Q: A lysine on one helix of the target forms the only salt bridge in this modelled nanobody interface. The target is UPF0342 protein Cdeb_01565 from Caldibacillus debilis.

Target sequence: MPEDMYEVASQLGKAIRESEEFAALKEKYDELLKDDIARKIFDDFRVLQMRLQEKQMMGQPVSDAELMDAQKLALQVQQNEKILSLIEAEQRMGTVMNEINEIFMKPLAELYKILE

Starting nanobody: QVQLVESGGGLVQAGGSLRLSCAASERTFSIYAMGWFRQAPGKEREFVAAIVLSSGRTDYADSVKGRFTISRDNNKNTISLQMNSLKPEDTAVYYCAALQGYGFGLFSYYYLHWGQGTQVTVSS

The predicted pose of the binder on its target:
């Protein structure tokens, strides 16, 4: 039987949930939630990330004030060991997600190379 | 990864001046802002001055306003910090920093990349 793309995607979601990278990410997030100070700093950082991502999606420019805020908040984030540990786990998970994306995008990438 | 190279630190008497420079060597990454931070012995690293590279907009810590001036060289991804009327409390390691995008998708961030630091010592 031909494989159902959506069933395979669901199986991938299960594999991600069971991965070592996901487990590490969840562990660091759970540890962060127990530290009110670190949690507040990270929540402010996450709000800024989301606002800037929305501007990027809508093609809106990032203001000078937002960049100044980002610089100062990044210092606070990068000085907190619990937040840094979480960011490192997020980057490892992000690397896995990028590799997975390259795998399933390969047929389209190859199709467009045929046009060369 | 951006590479940041500071220069211009040294020993100076109170009331004197120094000019710090920082050049960014990585040309393939967009740098949104650059700035200076400092760390005195036994203290946390603190903000000194920043400049947005696209607009030239600047900001300063209250402790250095009127004495320090940050500027940029549009041709070289280089910033400078002119430090006038130096005080013993300005003694610190001064770090150049560059704000870039980092990460992927949901996990993308604005992230500071640091130089090695340059010592500024102000004697009384």
């Amino acid at each position: 039987m031909p494989e159902d793309m959506y069933e395979v995607a669901s199986q991938l979601g299960k594999a991600i949930r069971e991965s070592e990278e996901f487990a590490a990410l969840k562990e660091k997030y759970d540890e962060l939630l127990k530290d009110d100070i670190a949690r507040k700093i990270f929540d402010d950082f996450r709000v800024l990330q989301m606002r800037l991502q929305e501007k990027q999606m809508m093609g809106q420019p990032v203001s000078d004030a937002e960049l100044m805020d980002a610089q100062k908040l990044a210092l606070q984030v990068q000085q907190n060991e619990k937040i840094l540990s979480l960011i490192e786990a997020e980057q490892r998970m992000g690397t896995v997600m990028n590799e997975i994306n390259e795998i399933f995008m390969k047929p389209l990438a190859e199709l467009y190379k045929i046009l060369e | 990864q951006v590479q940041l190279v500071e220069s211009g630190g040294g020993l100076v008497q109170a009331g004197g001046s120094l000019r710090l420079s920082c050049a960014a060597s990585e040309r393939t990454f967009s740098i949104y802002a650059m700035g200076w931070f400092r760390q005195a012995p036994g203290k946390e690293r603190e903000f000194v001055a920043a400049i947005v590279l696209s607009s030239g907009r600047t900001d300063y810590a209250d402790s250095v306003k009127g004495r320090f001036t940050i500027s940029r060289d549009n041709n070289k991804n280089t910033i400078s910090l002119q430090m006038n009327s130096l005080k013993p409390e300005d003694t610190a390691v001064y770090y150049c920093a560059a704000l870039q995008g980092y990460g992927f998708g949901l996990f993308s961030y604005y992230y500071l990349h640091w130089g090695q630091g340059t010592q500024v010592t102000v004697s009384s």

How are variants judged?

A: Every structure is computed rather than measured, and each outcome reflects how a prediction scores the interface. Variants are compared with the parent sequence, the best design so far. Numbering is sequential along each chain, not by an antibody scheme.

Q: What comes of changing the nanobody's alanine 33 to valine and valine 52 to leucine?

A: Ala33 in CDR1 grazes target Gln71, while Val52 in CDR2 rests against target Asp64, Leu67 and Met68. The variant underperforms in silico, with no reliable pose. Either larger side chain may crowd the helix.

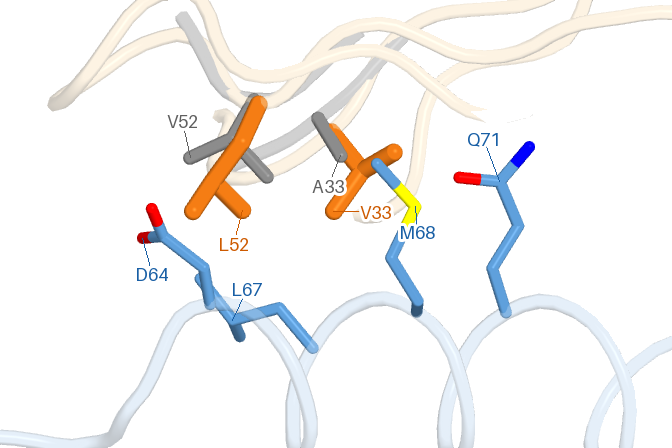
Alanine 33 to valine and valine 52 to leucine on the parent's pose, old side chains gray, new ones orange, and target Asp64, Leu67, Met68 and Gln71 blue. In every panel, a dashed line is a polar contact in that particular model; the discussion ignores those that don't recur across predictions.

Q: And serine 108 to glycine?

A: Ser108 in CDR3 only brushes target Gln49 and Gln53. The mutation is computed to be unfavorable and leaves the pose uncertain. Such light contacts explain little, though glycine might loosen the loop.

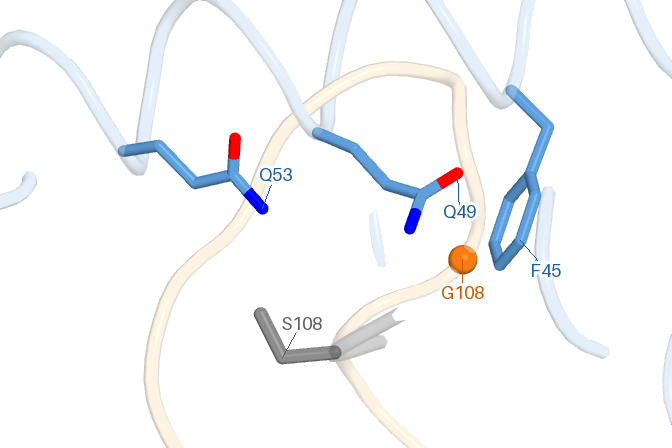
Serine 108 to glycine on the parent's pose, near target Gln49 and Gln53.

Q: What about tyrosine 110 to methionine with tyrosine 111 to histidine?

A: In CDR3, Tyr110 covers target Leu52, Leu67 and Ala70, and Tyr111 meets target Gln78. The pair is inferior by the score and cannot be placed confidently. Losing a broad ring over that nonpolar patch may contribute.

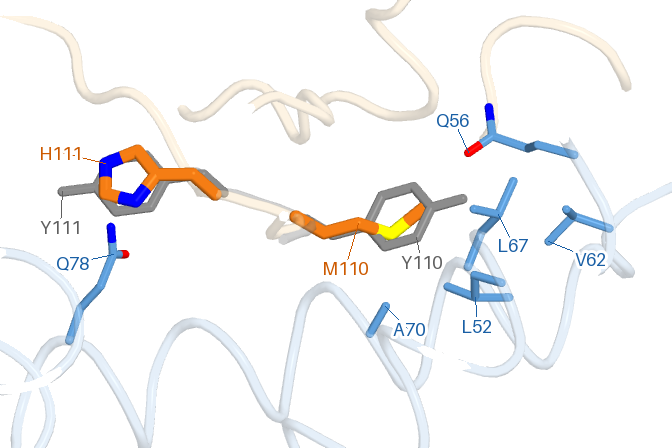
Tyrosine 110 to methionine and tyrosine 111 to histidine, with target Leu52, Leu67 and Gln78.

Q: Valine 52 to lysine?

A: Val52 sits against target Asp64, Leu67 and Met68. This variant is predicted to bind worse, without a dependable pose. Since leucine also appears in a losing variant, the space may suit a short side chain, despite the nearby acid.

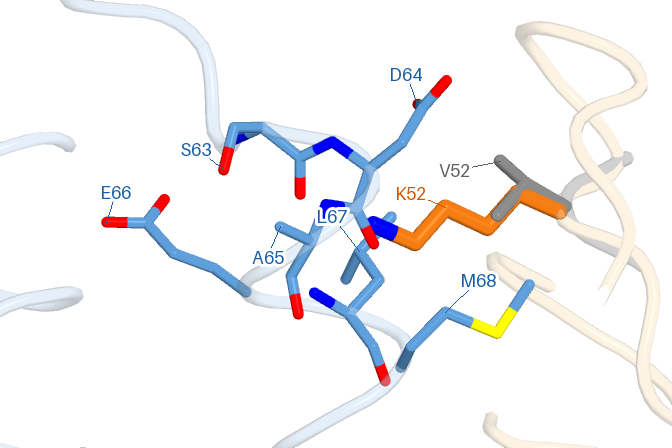
Valine 52 to lysine on the parent's pose, beside target Asp64, Leu67 and Met68.

Q: How do leucine 99 to arginine and phenylalanine 107 to glutamine fare?

A: Both lie in CDR3. Leu99 contacts target Leu67, Ala70 and Gln71, while Phe107 lies on target Glu90, Met93 and Gly94, with a backbone hydrogen bond to Gln91. The variant underperforms in silico and has no clear pose. Both mutations put polar groups on partly nonpolar surfaces, so either could be responsible.

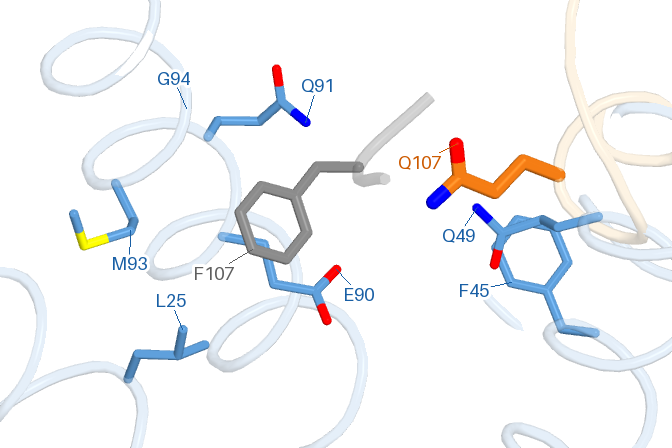
Phenylalanine 107 to glutamine on the parent's pose, near target Glu90, Met93 and Gly94.

Q: Serine 55 to aspartate with leucine 112 to tyrosine?

A: Ser55 in CDR2 hydrogen-bonds to target Asp64. Leu112 in CDR3 nestles among target Gln71, Ala74 and Leu75, with a backbone hydrogen bond to Gln78. The combination is computed to be unfavorable, its placement unresolved. Repulsion between aspartates and crowding by the ring are both plausible.

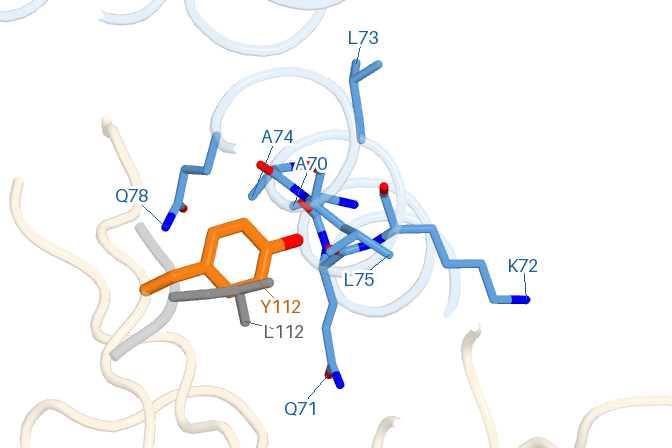
Leucine 112 to tyrosine on the parent's pose, among target Gln71, Ala74 and Leu75.

Q: What about phenylalanine 107 to leucine plus tyrosine 110 to arginine?

A: The old rings cover the target's Met93 and Leu52 patches, respectively. By the score this variant is inferior, and no trustworthy pose emerges. Lost aromatic surface or a charge beside target leucines could be the cost.

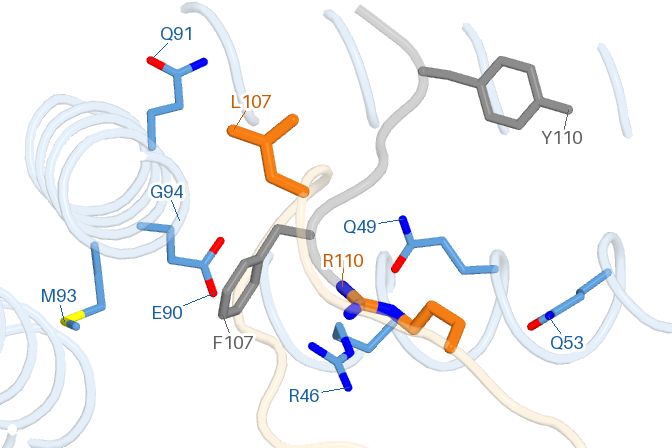
Phenylalanine 107 to leucine and tyrosine 110 to arginine, with target Gln49, Gln53, Glu90 and Met93.

Q: Tyrosine 109 to serine and tyrosine 110 to leucine?

A: Tyr109 touches target Phe45, Gln49, Ile87 and Gln91 and hydrogen-bonds to Glu90, while Tyr110 covers the target's Leu52 patch. The variant is predicted to bind worse, with uncertain geometry. Serine probably cannot span tyrosine's contacts, although the leucine may also matter.

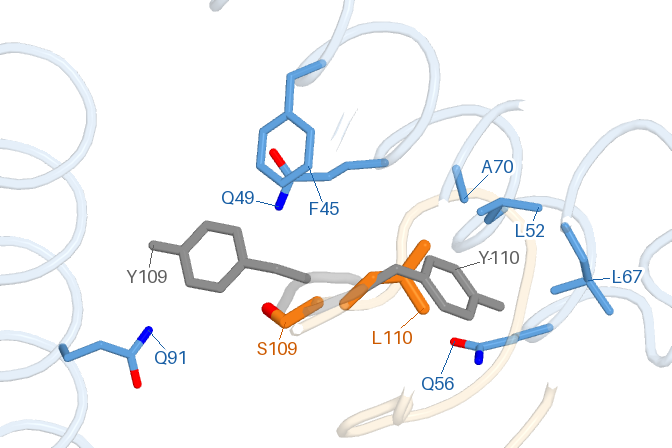
Tyrosine 109 to serine and tyrosine 110 to leucine on the parent's pose, with target Phe45, Gln49 and Leu52.

Q: What does phenylalanine 107 to glutamine do alone?

A: It removes the ring lying on target Glu90, Met93 and Gly94, and underperforms in silico. No convincing pose remains. This isolated mutation suggests that the flat surface offered by a helical glycine favors a ring over a flexible amide.

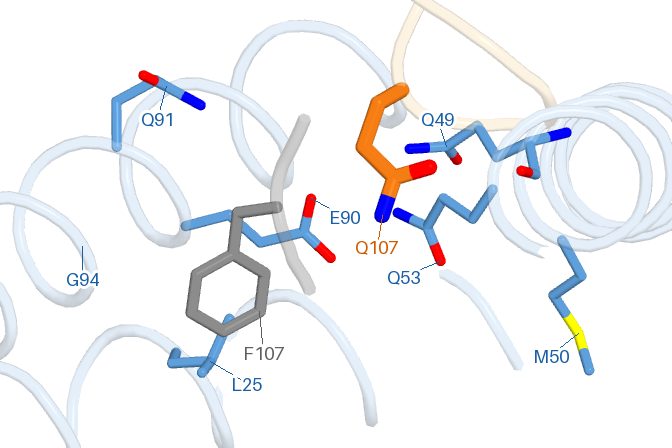
Phenylalanine 107 to glutamine on the parent's pose, near target Glu90, Gln91 and Gly94.

Q: And tyrosine 102 to aspartate?

A: Tyr102 in CDR3 leans on target Gln91. The mutation is computed to be unfavorable, without a settled pose. Aspartate may be too short to keep that contact and costly to shield from water.

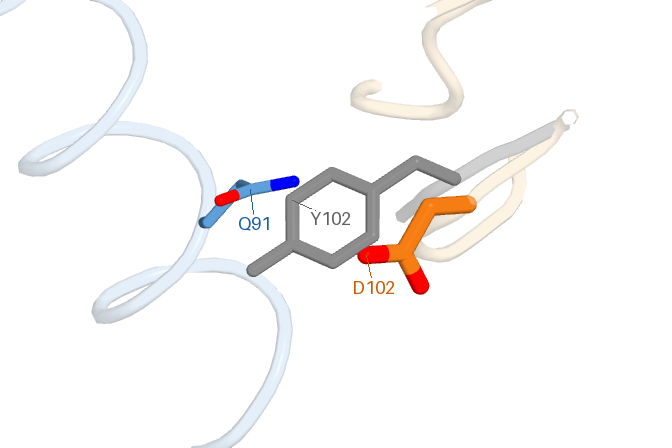
Tyrosine 102 to aspartate, beside target Gln91.

Q: Alanine 33 to serine with glycine 101 to serine?

A: Ala33 grazes target Gln71, and Gly101 in CDR3 has no consistent partner. This variant outperforms in silico by a wide margin and becomes the parent sequence. Ser33 hydrogen-bonds to target Gln71, and framework Arg45 gains a backbone hydrogen bond to target Gln79, though Tyr109 leaves target Ile87. A small hydroxyl pairing with an amide is a likely reason, but Ser101, still without a steady contact, could help by shaping the loop.

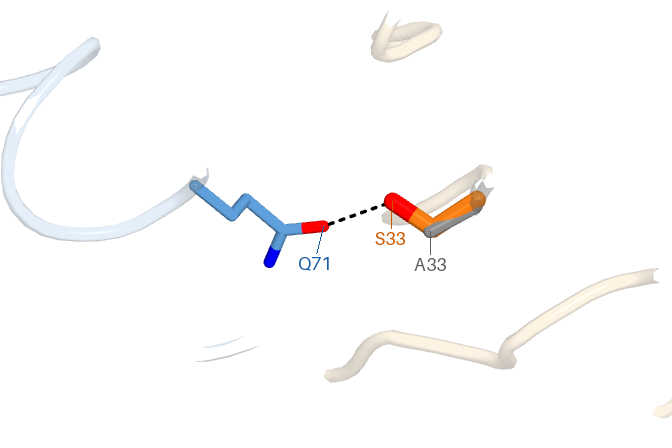
Alanine 33 to serine, beside target Gln71.

Q: How about tyrosine 32 to glycine and tyrosine 111 to leucine?

A: In this parent, Tyr32 in CDR1 touches target Leu67, and Tyr111 touches target Gln78 and Ile87. The variant is superior by the score, so both mutations carry forward. Leu111 meets target Phe45 and Gln78. Gly32 hardly reaches target Leu67, which gains the binder's Ile31 and Val52 as neighbors. Tyr110 loses target Gln56 and Leu67, and Leu99 replaces Phe37 against target Gln71. The gain may come from this repacking, with neither mutation isolated.

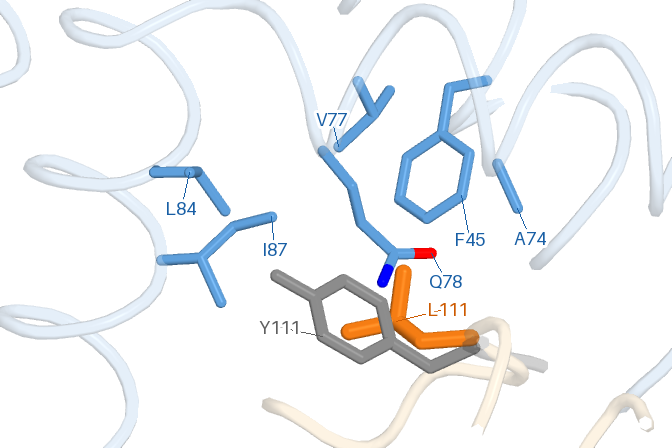
Tyrosine 111 to leucine, with target Phe45, Gln78 and Ile87.

Q: Leucine 112 to lysine?

A: Leu112 still sits among target Gln71, Ala74 and Leu75. The variant is predicted to bind far worse and lacks a reliable pose. Burying a charge against alanine and leucine is probably expensive.

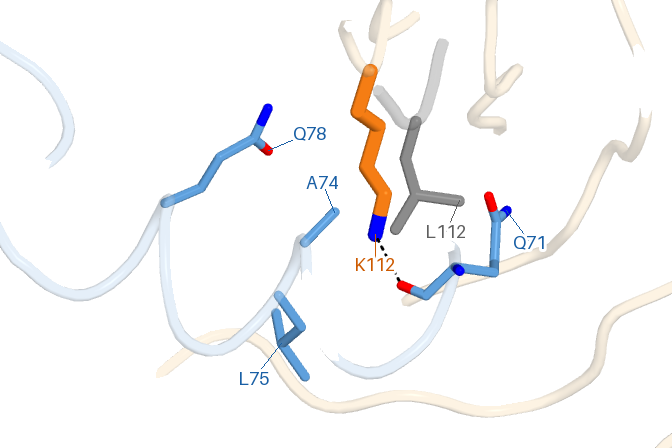
Leucine 112 to lysine, with target Gln71, Ala74, Leu75 and Gln78.

Q: And leucine 112 to tyrosine by itself?

A: The leucine has those same neighbors, plus its backbone bond to target Gln78. Tyrosine is computed to be strongly unfavorable. Yet it keeps all these contacts, while Phe104, Tyr109 and Tyr110 gain target Gly94, Arg46 and Gln49, respectively. The contacts do not explain the loss, though leucine's shape may simply fit better.

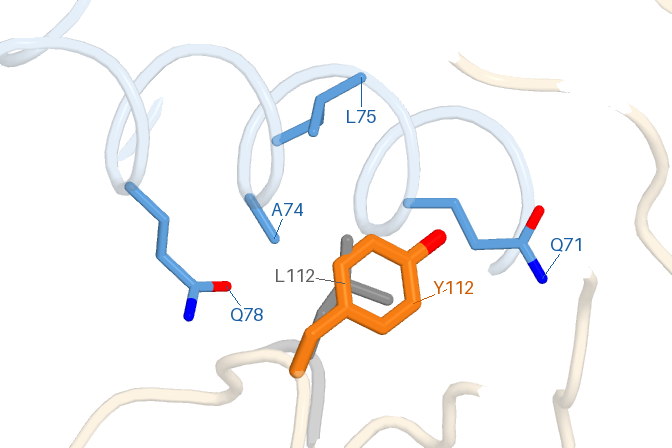
Leucine 112 to tyrosine, with target Gln71, Ala74, Leu75 and Gln78.

Q: What happens with arginine 57 to serine?

A: Arg57 in CDR2 lies against target Asp64 without forming a salt bridge. The variant outperforms in silico and becomes the parent sequence. Ser57 keeps the contact and adds a hydrogen bond to that aspartate, suggesting that a short donor is better positioned than a long, flexible cation.

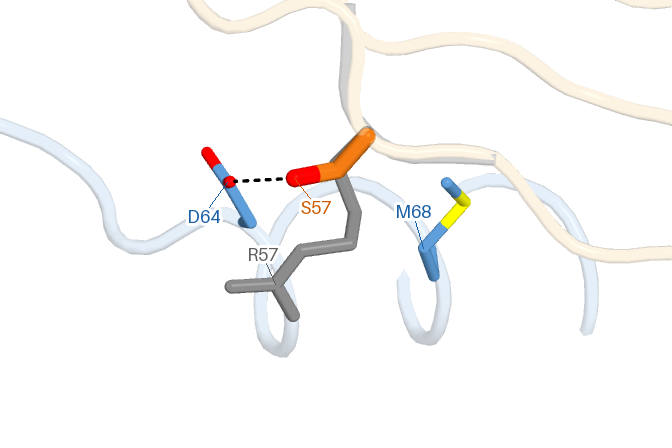
Arginine 57 to serine, near target Asp64 and Met68.

Q: Serine 55 to glycine with serine 108 to glycine?

A: Ser55 hydrogen-bonds to target Asp64, and Ser108 now has a backbone hydrogen bond to target Gln53. The pair is inferior by the score and is not kept. Gly108 retains its bond and Gly103 gains a backbone bond to target Gln91, but Gly55 loses steady contact. The missing hydroxyl at 55 may matter, as may flexibility at 108, where glycine alone is also unfavorable in the starting design.

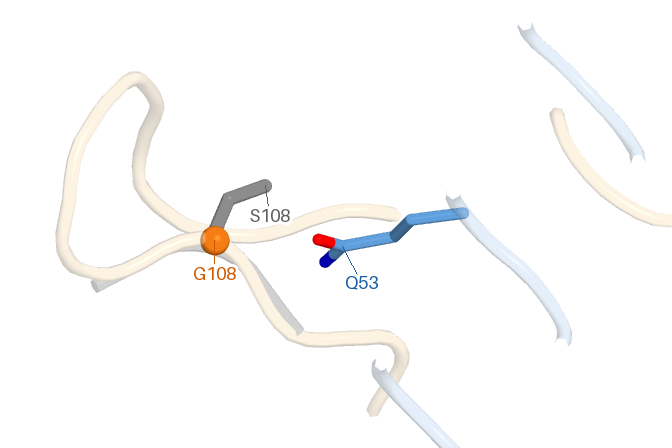
Serine 108 to glycine, beside target Gln53.

Q: Which design is best overall?

A: It carries tyrosine 32 to glycine, alanine 33 to serine, arginine 57 to serine, glycine 101 to serine and tyrosine 111 to leucine. It is predicted to bind far better than the start, with a confidently modelled interface.

Its sequence: QVQLVESGGGLVQAGGSLRLSCAASERTFSIGSMGWFRQAPGKEREFVAAIVLSSGSTDYADSVKGRFTISRDNNKNTISLQMNSLKPEDTAVYYCAALQSYGFGLFSYYLLHWGQGTQVTVSS

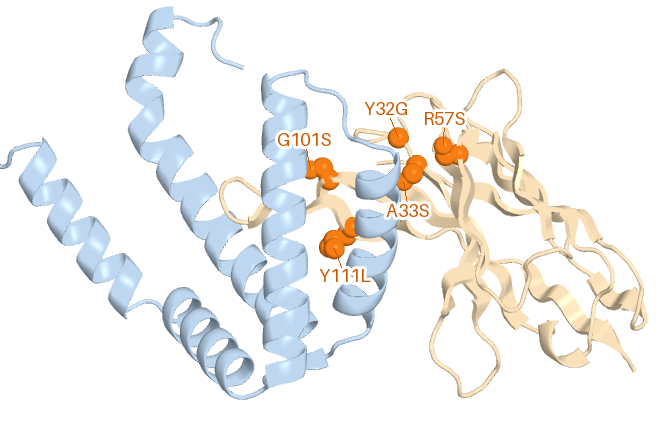
The final complex, target pale blue and binder pale orange, with side chains that differ from the start as orange spheres.

Q: What does this target want from a binder?

A: The predictions favor a CDR3 with aromatic rings at 107, 109 and 110, facing target Gly94, Phe45 and Leu52, respectively, and leucines at 99, 111 and 112. Of these, Phe107 and Leu112 have support from single mutations. Framework Phe37 and Trp114 cover target Leu75, and the binder's Asp59 pairs with target Lys72, though none of those three is varied.

In CDR1 and CDR2, the predictions favor compact side chains: valine at 52, and serines that hydrogen-bond to target Gln71 from 33 and to target Asp64 from 55 and 57. They disfavor lysine at 52 or 112, tyrosine at 112, aspartate at 102, glutamine at 107 and glycine at 108.